# Mutating a minibinder against a Roseivirga DUF2147 protein

The surface this binder covers is a patch of strands, loops and short helical stretches, mixing nonpolar and polar side chains. It belongs to a DUF2147 domain-containing protein from Roseivirga, and the binder is an 89-residue miniprotein. Every structure and binding effect described here is a computed prediction, not a measurement.

Target sequence: MKATFGFGTIFVLSIPNSEIMKAVLTLLFGIIMLLPQEVDKGDVIGNWEGKIEAPGVDLKIVFHITYLNKELGATMDSPSQDAFGLKMDEVKYTEQGLEMTIKQYNGTFKGKAKDGKIIGKWTQGGQTFDLNLTRIKRTGTS

Starting binder: MSELKFLGMDGNLYVLRKIGDNKYELKRYNPETKELEILGTYNLKTNTLEAANEDAKEIVPNFFLFEKNIKEAAKKIEKKEYKEKYLKQ

Folding the sequences together gives this model.
Amino acid sequence: MKATFGFGTIFVLSIPNSEIMKAVLTLLFGIIMLLPQEVDKGDVIGNWEGKIEAPGVDLKIVFHITYLNKELGATMDSPSQDAFGLKMDEVKYTEQGLEMTIKQYNGTFKGKAKDGKIIGKWTQGGQTFDLNLTRIKRTGTS
Amino acid sequence: MSELKFLGMDGNLYVLRKIGDNKYELKRYNPETKELEILGTYNLKTNTLEAANEDAKEIVPNFFLFEKNIKEAAKKIEKKEYKEKYLKQ
Repeated sequence: MKATFGFGTIFVLSIPNSEIMKAVLTLLFGIIMLLPQEVDKGDVIGNWEGKIEAPGVDLKIVFHITYLNKELGATMDSPSQDAFGLKMDEVKYTEQGLEMTIKQYNGTFKGKAKDGKIIGKWTQGGQTFDLNLTRIKRTGTS
Repeated sequence: MSELKFLGMDGNLYVLRKIGDNKYELKRYNPETKELEILGTYNLKTNTLEAANEDAKEIVPNFFLFEKNIKEAAKKIEKKEYKEKYLKQ
């Protein structure tokens, strides 16, 4: 059976149900193969520190990124602001990079992970700041 | 004198510094000049901000949009001072 396809035209209705099911499954498989490959979450899991810098104003930022129950999560500390344990509302890591959002402050981090660093920016209230993160390492024996 | 630096909900960088009982100097970073500019004096008891100059007066009417940040910063300064004064390490 041959389907004819025109501009804005629906697929031919003469296709049997079993052939429609096969076509749908083939299309879904092809769509799945086009999805971005899953990144290594180990690139971003852990404890990270950086600073938003301006003359006379340095704000230390710490992220604690976790992967639990197949879900990324994070908390944010800013000791300079006496703020600790702020839960990020959304944490995503894809080939497009790391994105973390906290709605309470209308704040968003976007950055790219490479070689133990995350080079990024913090946006809050329509203002954007450089925020580059380095991994915090434990000192001494655990 | 105790102070606290913070990023406001408006996206501006602030420094709040205690200058007396319930009185705090508020500065805002100006990215064009790259300097901290005095906006005014915050009073924690009255929850009011008195503008330092004519330019700052355009900002004071919007104070209520982010007053929670300034009030929180003042309370954090007080909490830090209490810990340092009355709690042993």

Each round mutates the best design so far and is compared with it.

## Y to E at position 29

The binder's Y29, in strand 3, rests against target loop residues A54 and P55. Does E here help or hurt?

It hurts predicted binding badly, and no reliable complex emerges. A charged carboxylate is probably a poor cover for this nonpolar loop.

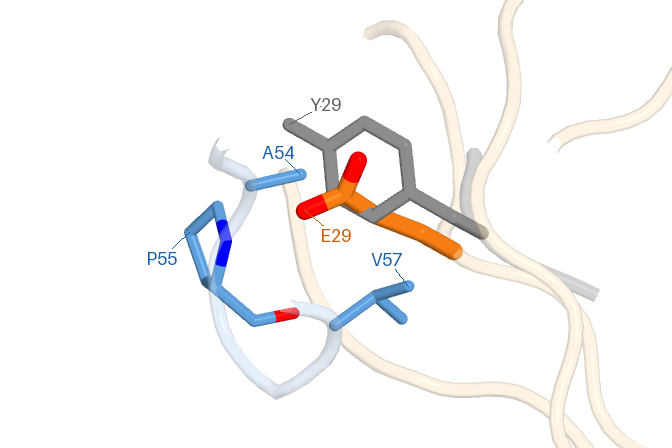
Y to E at position 29, overlaid on the earlier pose near A54, P55 and V57, with the old side chain gray, the new one orange and target residues blue. Dashes in these pictures mark polar contacts in a single prediction; the text counts only contacts that most of the models share.

## L to Y at position 7

In strand 1, the binder's L7 touches target Q124 and F129, and its backbone hydrogen-bonds to Q81 and Q124. Is the Y variant worth pursuing?

No, it is predicted to bind far worse, with no dependable placement. The rigid ring may be too bulky here.

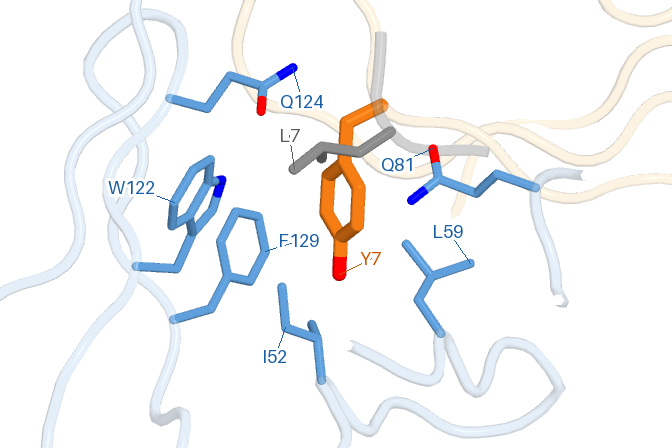
Y replacing L at position 7, overlaid on the earlier pose near target L59, W122 and F129.

## L to Y at position 13

The binder's L13, in strand 2, lies against target V57, L59 and F129. Is Y a gain or a loss?

Seemingly a loss in predicted binding, and the pose becomes uncertain. This nonpolar spot may lack room for a ring.

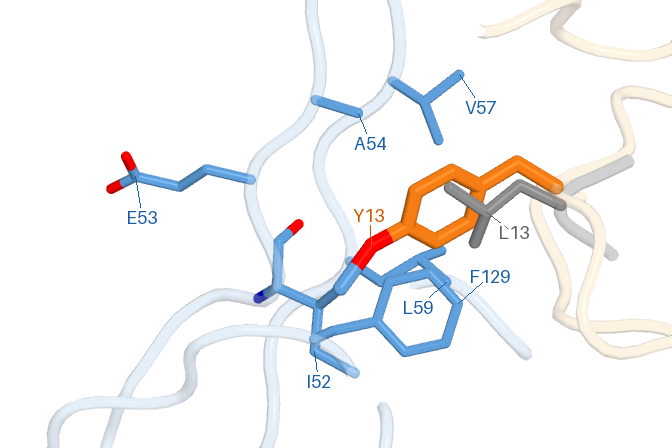
Y replacing L at position 13, near target V57, L59 and F129.

## Y to I at position 29

What does replacing the binder's Y29, which covers target A54 and P55, with I do to affinity?

It leaves predicted affinity about the same, so Y stays. I29 touches target A54 and V57 instead. Given the result with E, nonpolar character seems to matter more here than the ring.

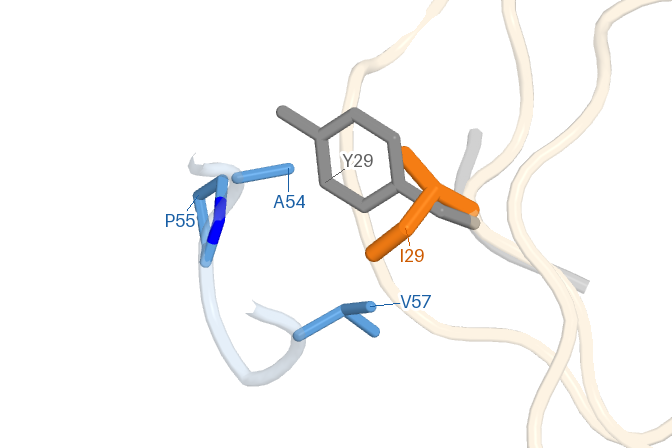
I replacing Y at position 29, near target A54, P55 and V57.

## G to Q at position 11

The binder's G11, in strand 2, grazes target Q124, G125, Q127 and F129. Does Q help or hurt?

It hurts severely in the prediction, leaving no trustworthy pose. Glycine may allow a close approach or a backbone bend that a side chain prevents.

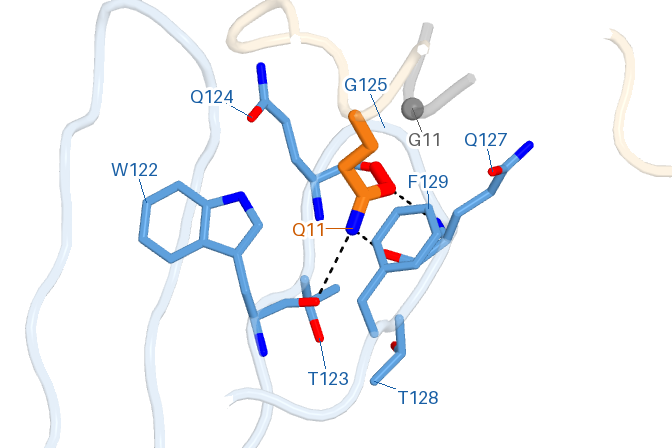
Q replacing G at position 11, near target Q124, G125, Q127 and F129.

## L to E at position 4 and V to I at position 15

The binder's L4, in strand 1, leans on target Q81, while V15, in strand 2, only brushes target V57. Is a variant with E4 and I15 worth pursuing?

No, its computed binding is much worse, and its position is unresolved. E4 might repel the target's nearby D82, or I15 might crowd V57, but neither mutation is tested alone.

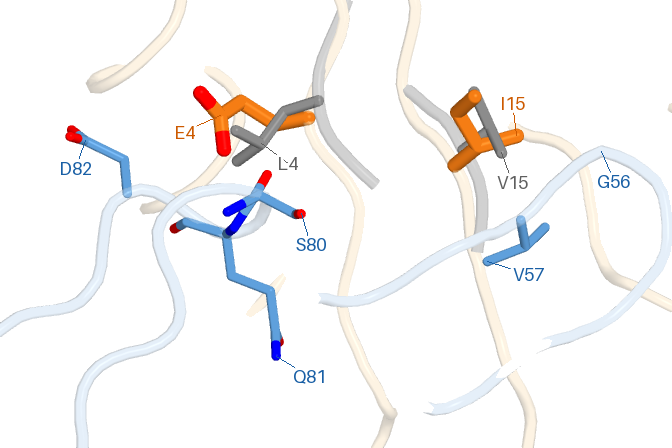
E replacing L at position 4 and I replacing V at 15, overlaid on the earlier pose near target V57, Q81 and D82.

## L to M at position 7

The binder's L7 sits against target Q124 and F129, with backbone bonds to Q81 and Q124. Is M a gain or a loss?

Seemingly a large predicted gain, and this becomes the best design so far. M7 loses the Q124 hydrogen bond but keeps the other contacts and reaches target L59 and W122. Binder V15 and Y29 also settle against target V57. The long, flexible side chain probably fills a hydrophobic pocket that L underfills and Y cannot fit.

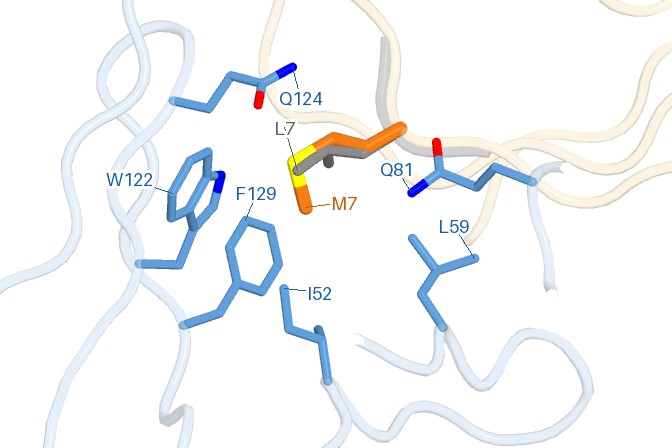
M replacing L at position 7, near target L59, W122, Q124 and F129.

## M to I at position 9

The binder's loop residue M9 touches target Y105. What does I do to affinity?

Predicted affinity hardly moves, and the mutation is not kept. I9 only skims target Y105, Q124 and G125, and binder L36 loses target V57. Close packing at position 9 may count for little.

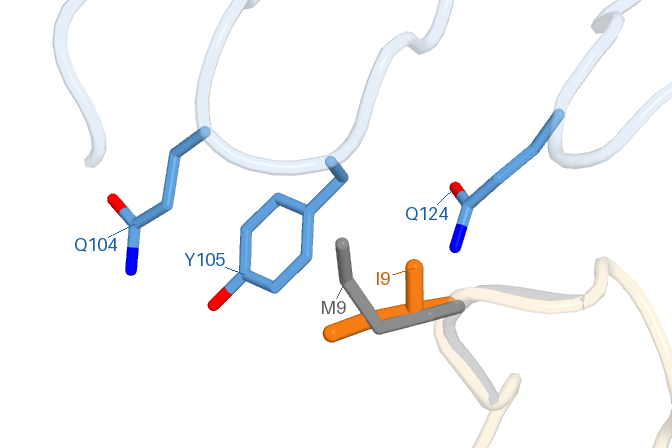
I replacing M at position 9, near target Q104, Y105 and Q124.

## M to I at position 9 and N to D at position 69

The binder's M9 rests on target Y105, which N69, in helix 2, just grazes. Do I9 and D69 together help or hurt?

They help predicted binding, and both are carried forward. I9 packs against Y105, and binder M7 also reaches target I52. Since I9 alone is neutral, D69 appears to contribute, perhaps only in this pairing. It makes no lasting target contact, so the reason is unclear.

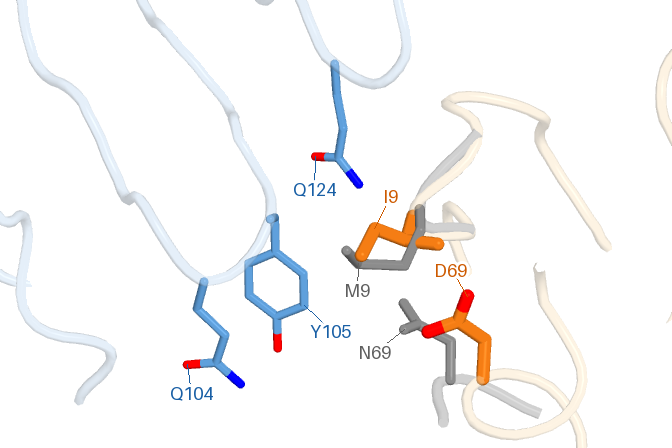
I replacing M at position 9 and D replacing N at 69, near target Q104, Y105 and Q124.

## N to Y at position 12

The binder's N12, in strand 2, hydrogen-bonds to target Q127. Is the Y variant worth pursuing?

Not for binding, which is predicted to be about unchanged, so N stays. Y12 lies against Q127, binder L13 gains target L59, and binder L36 loses target V57. Packing apparently makes up for the hydrogen bond.

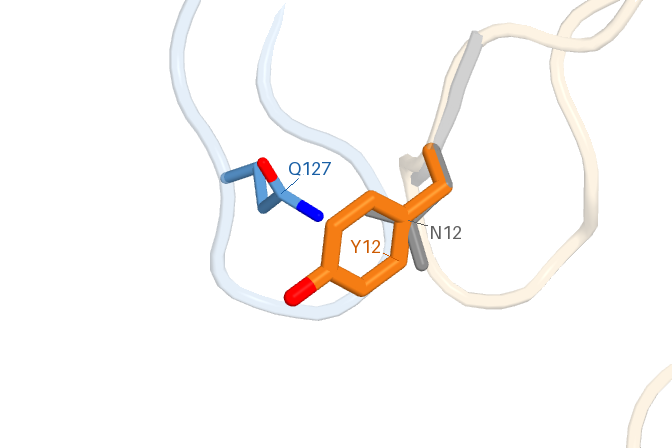
Y replacing N at position 12, near target Q127.

## L to F at position 13

The binder's L13 now touches target V57 and F129. Is F a gain or a loss?

Seemingly a heavy loss in computed binding. F13 adds target I52, A54 and L59, but binder V15 and L36 lose V57, and L36 also loses G56. As suspected with Y, the ring may be too large, pushing neighbouring strands off the target loop.

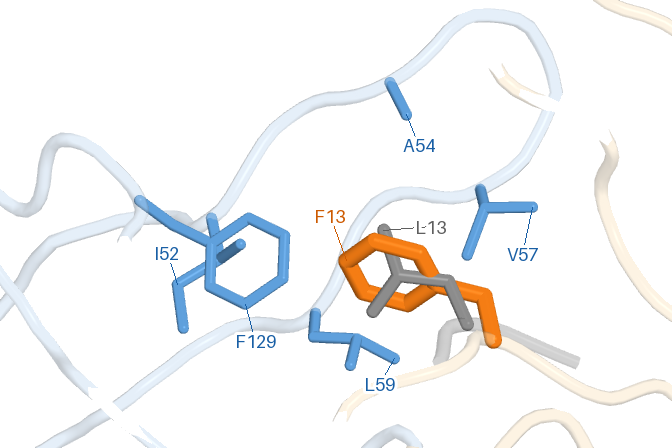
F replacing L at position 13, near target I52, A54, V57, L59 and F129.

## M to T at position 7 and G to T at position 11

The binder's M7 contacts target I52, L59, Q81, W122, Q124 and F129, while G11 lightly touches the target around G125. What does T at both positions do to affinity?

It sharply reduces predicted affinity, and no convincing pose remains. T7 is probably too short and polar for the pocket, and T11 may intrude as Q seems to. Either could be responsible.

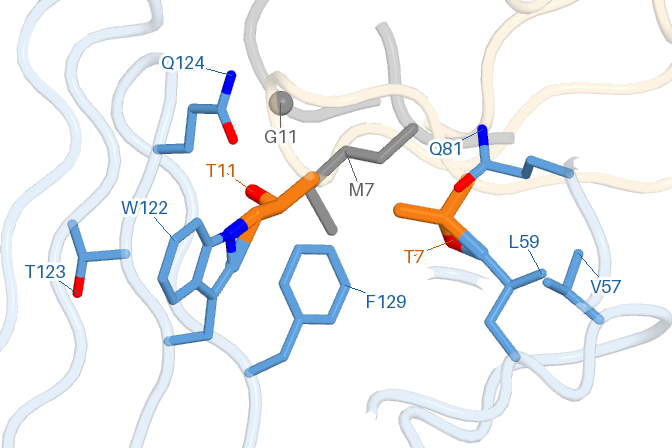
T replacing M at position 7 and G at 11, near target L59, W122, Q124 and F129.

## I to V at position 9 and L to K at position 36

The binder's I9 lies on target Y105, and L36, in strand 4, covers target G56 and V57. Do V9 and K36 help or hurt?

They hurt greatly in the model. Both keep only faint contacts. Binder L13 loses target F129 and V15 loses V57, although K5 gains a hydrogen bond to the target's D58 backbone. A charge beside the nonpolar loop is a plausible cause, but the mutations are not separated.

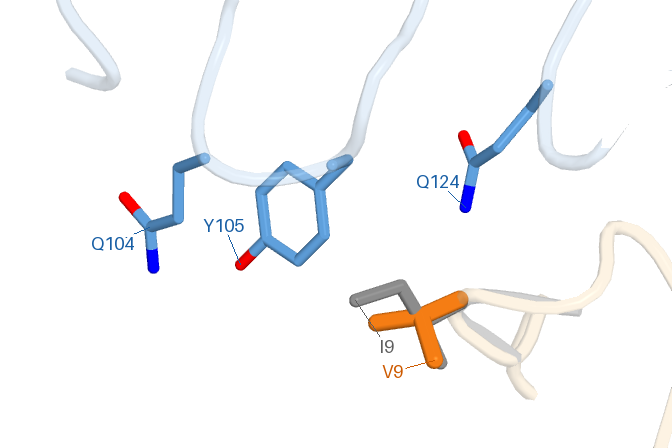
V replacing I at position 9, near target Q104, Y105 and Q124.

## M to H at position 7

The binder's M7 occupies the target pocket lined by I52, L59, W122, Q124 and F129. Is the H variant worth pursuing?

No, it is expected to bind far worse, and cannot be placed reliably. Like Y, H likely brings a stiff ring and polar atoms to a site that suits neither.

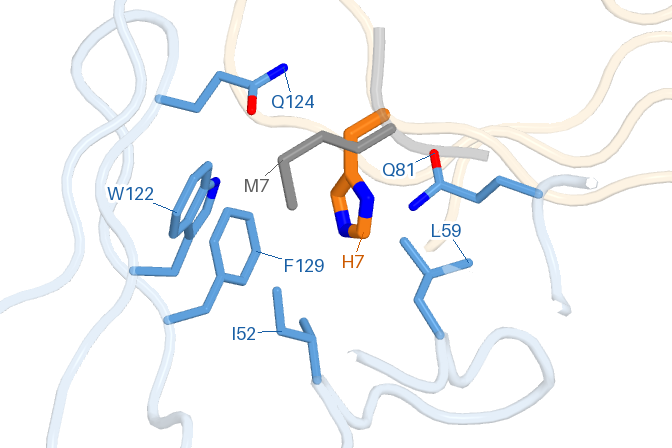
H replacing M at position 7, overlaid on the earlier pose near target I52, L59, W122 and F129.

## F to I at position 6

The binder's F6, in strand 1, presses on target Q81. Is I a gain or a loss?

Seemingly a gain in predicted binding, and it is kept. I6 scarcely meets Q81, but binder L4 gains target D82, and binder K5 touches target L59 and hydrogen-bonds to the D58 backbone. A smaller, strand-favoring residue may let its neighbours seat better.

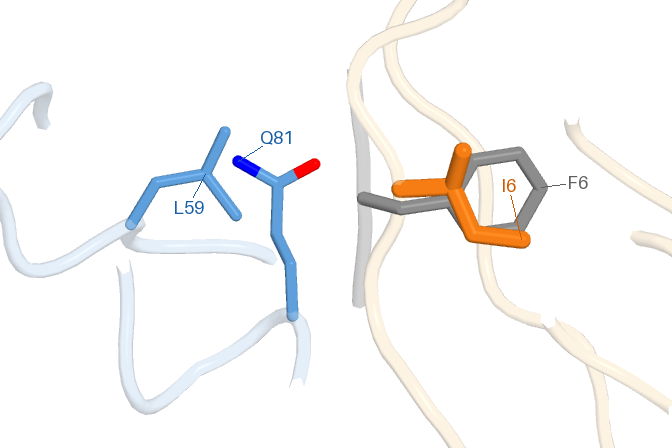
I replacing F at position 6, near target L59 and Q81.

## K to I at position 5 and M to L at position 7

In strand 1, the binder's K5 lies along target V57, L59 and S80 and bonds to the D58 backbone, while M7 fills the pocket by W122. What do I5 and L7 do to affinity?

They reduce predicted affinity and are dropped. I5 keeps the packing but trades the D58 bond for a backbone bond to target S80. L7 regains the Q124 bond but misses W122. Binder D10 and N12 lose their bonds to target Q127, and V15 loses V57. The earlier comparison of L and M points to position 7, though I5 may contribute.

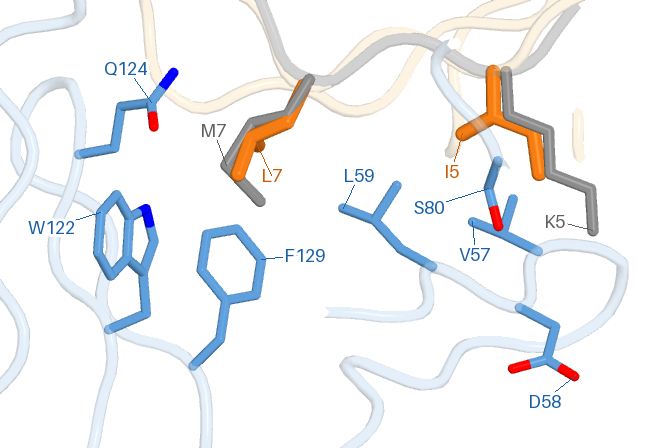
I replacing K at position 5 and L replacing M at 7, near target D58, L59, S80 and W122.

## What the target wants

The best design overall carries F to I at position 6, L to M at 7, M to I at 9 and N to D at 69. It is predicted to bind far better than the start, with a confidently modelled interface.

Final binder: MSELKIMGIDGNLYVLRKIGDNKYELKRYNPETKELEILGTYNLKTNTLEAANEDAKEIVPNFFLFEKDIKEAAKKIEKKEYKEKYLKQ

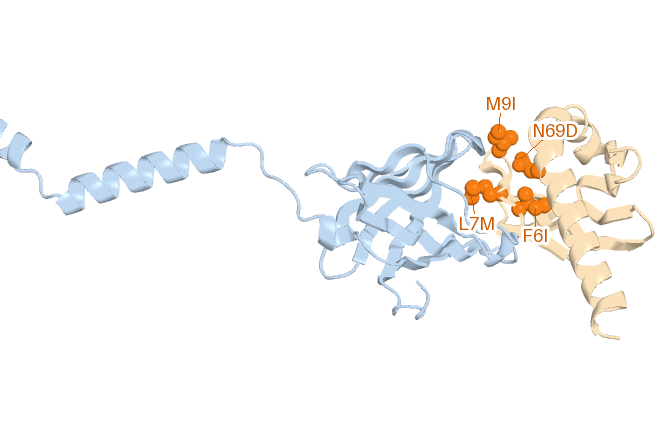
The final complex, with the target pale blue, the binder pale orange and side chains that differ from the start as orange spheres.

The predictions favor a long, flexible, nonpolar side chain at binder position 7, reaching target L59, W122 and F129. They favor nonpolar cover for the target loop from A54 to V57, supplied by binder L13, V15, Y or I at 29, and L36. Binder position 11 does best as G and position 6 as I, while I9 and D69 are favored as a pair.

Hydrogen bonds complete the modelled interface: binder K5 to target D58, M7 to Q81, G8 to Q124, D10 and N12 to Q127, and K76 to Q81 and D82. The predictions argue against rings at binder positions 7 and 13, a negative charge at 29 and, less certainly, charges at 4 and 36.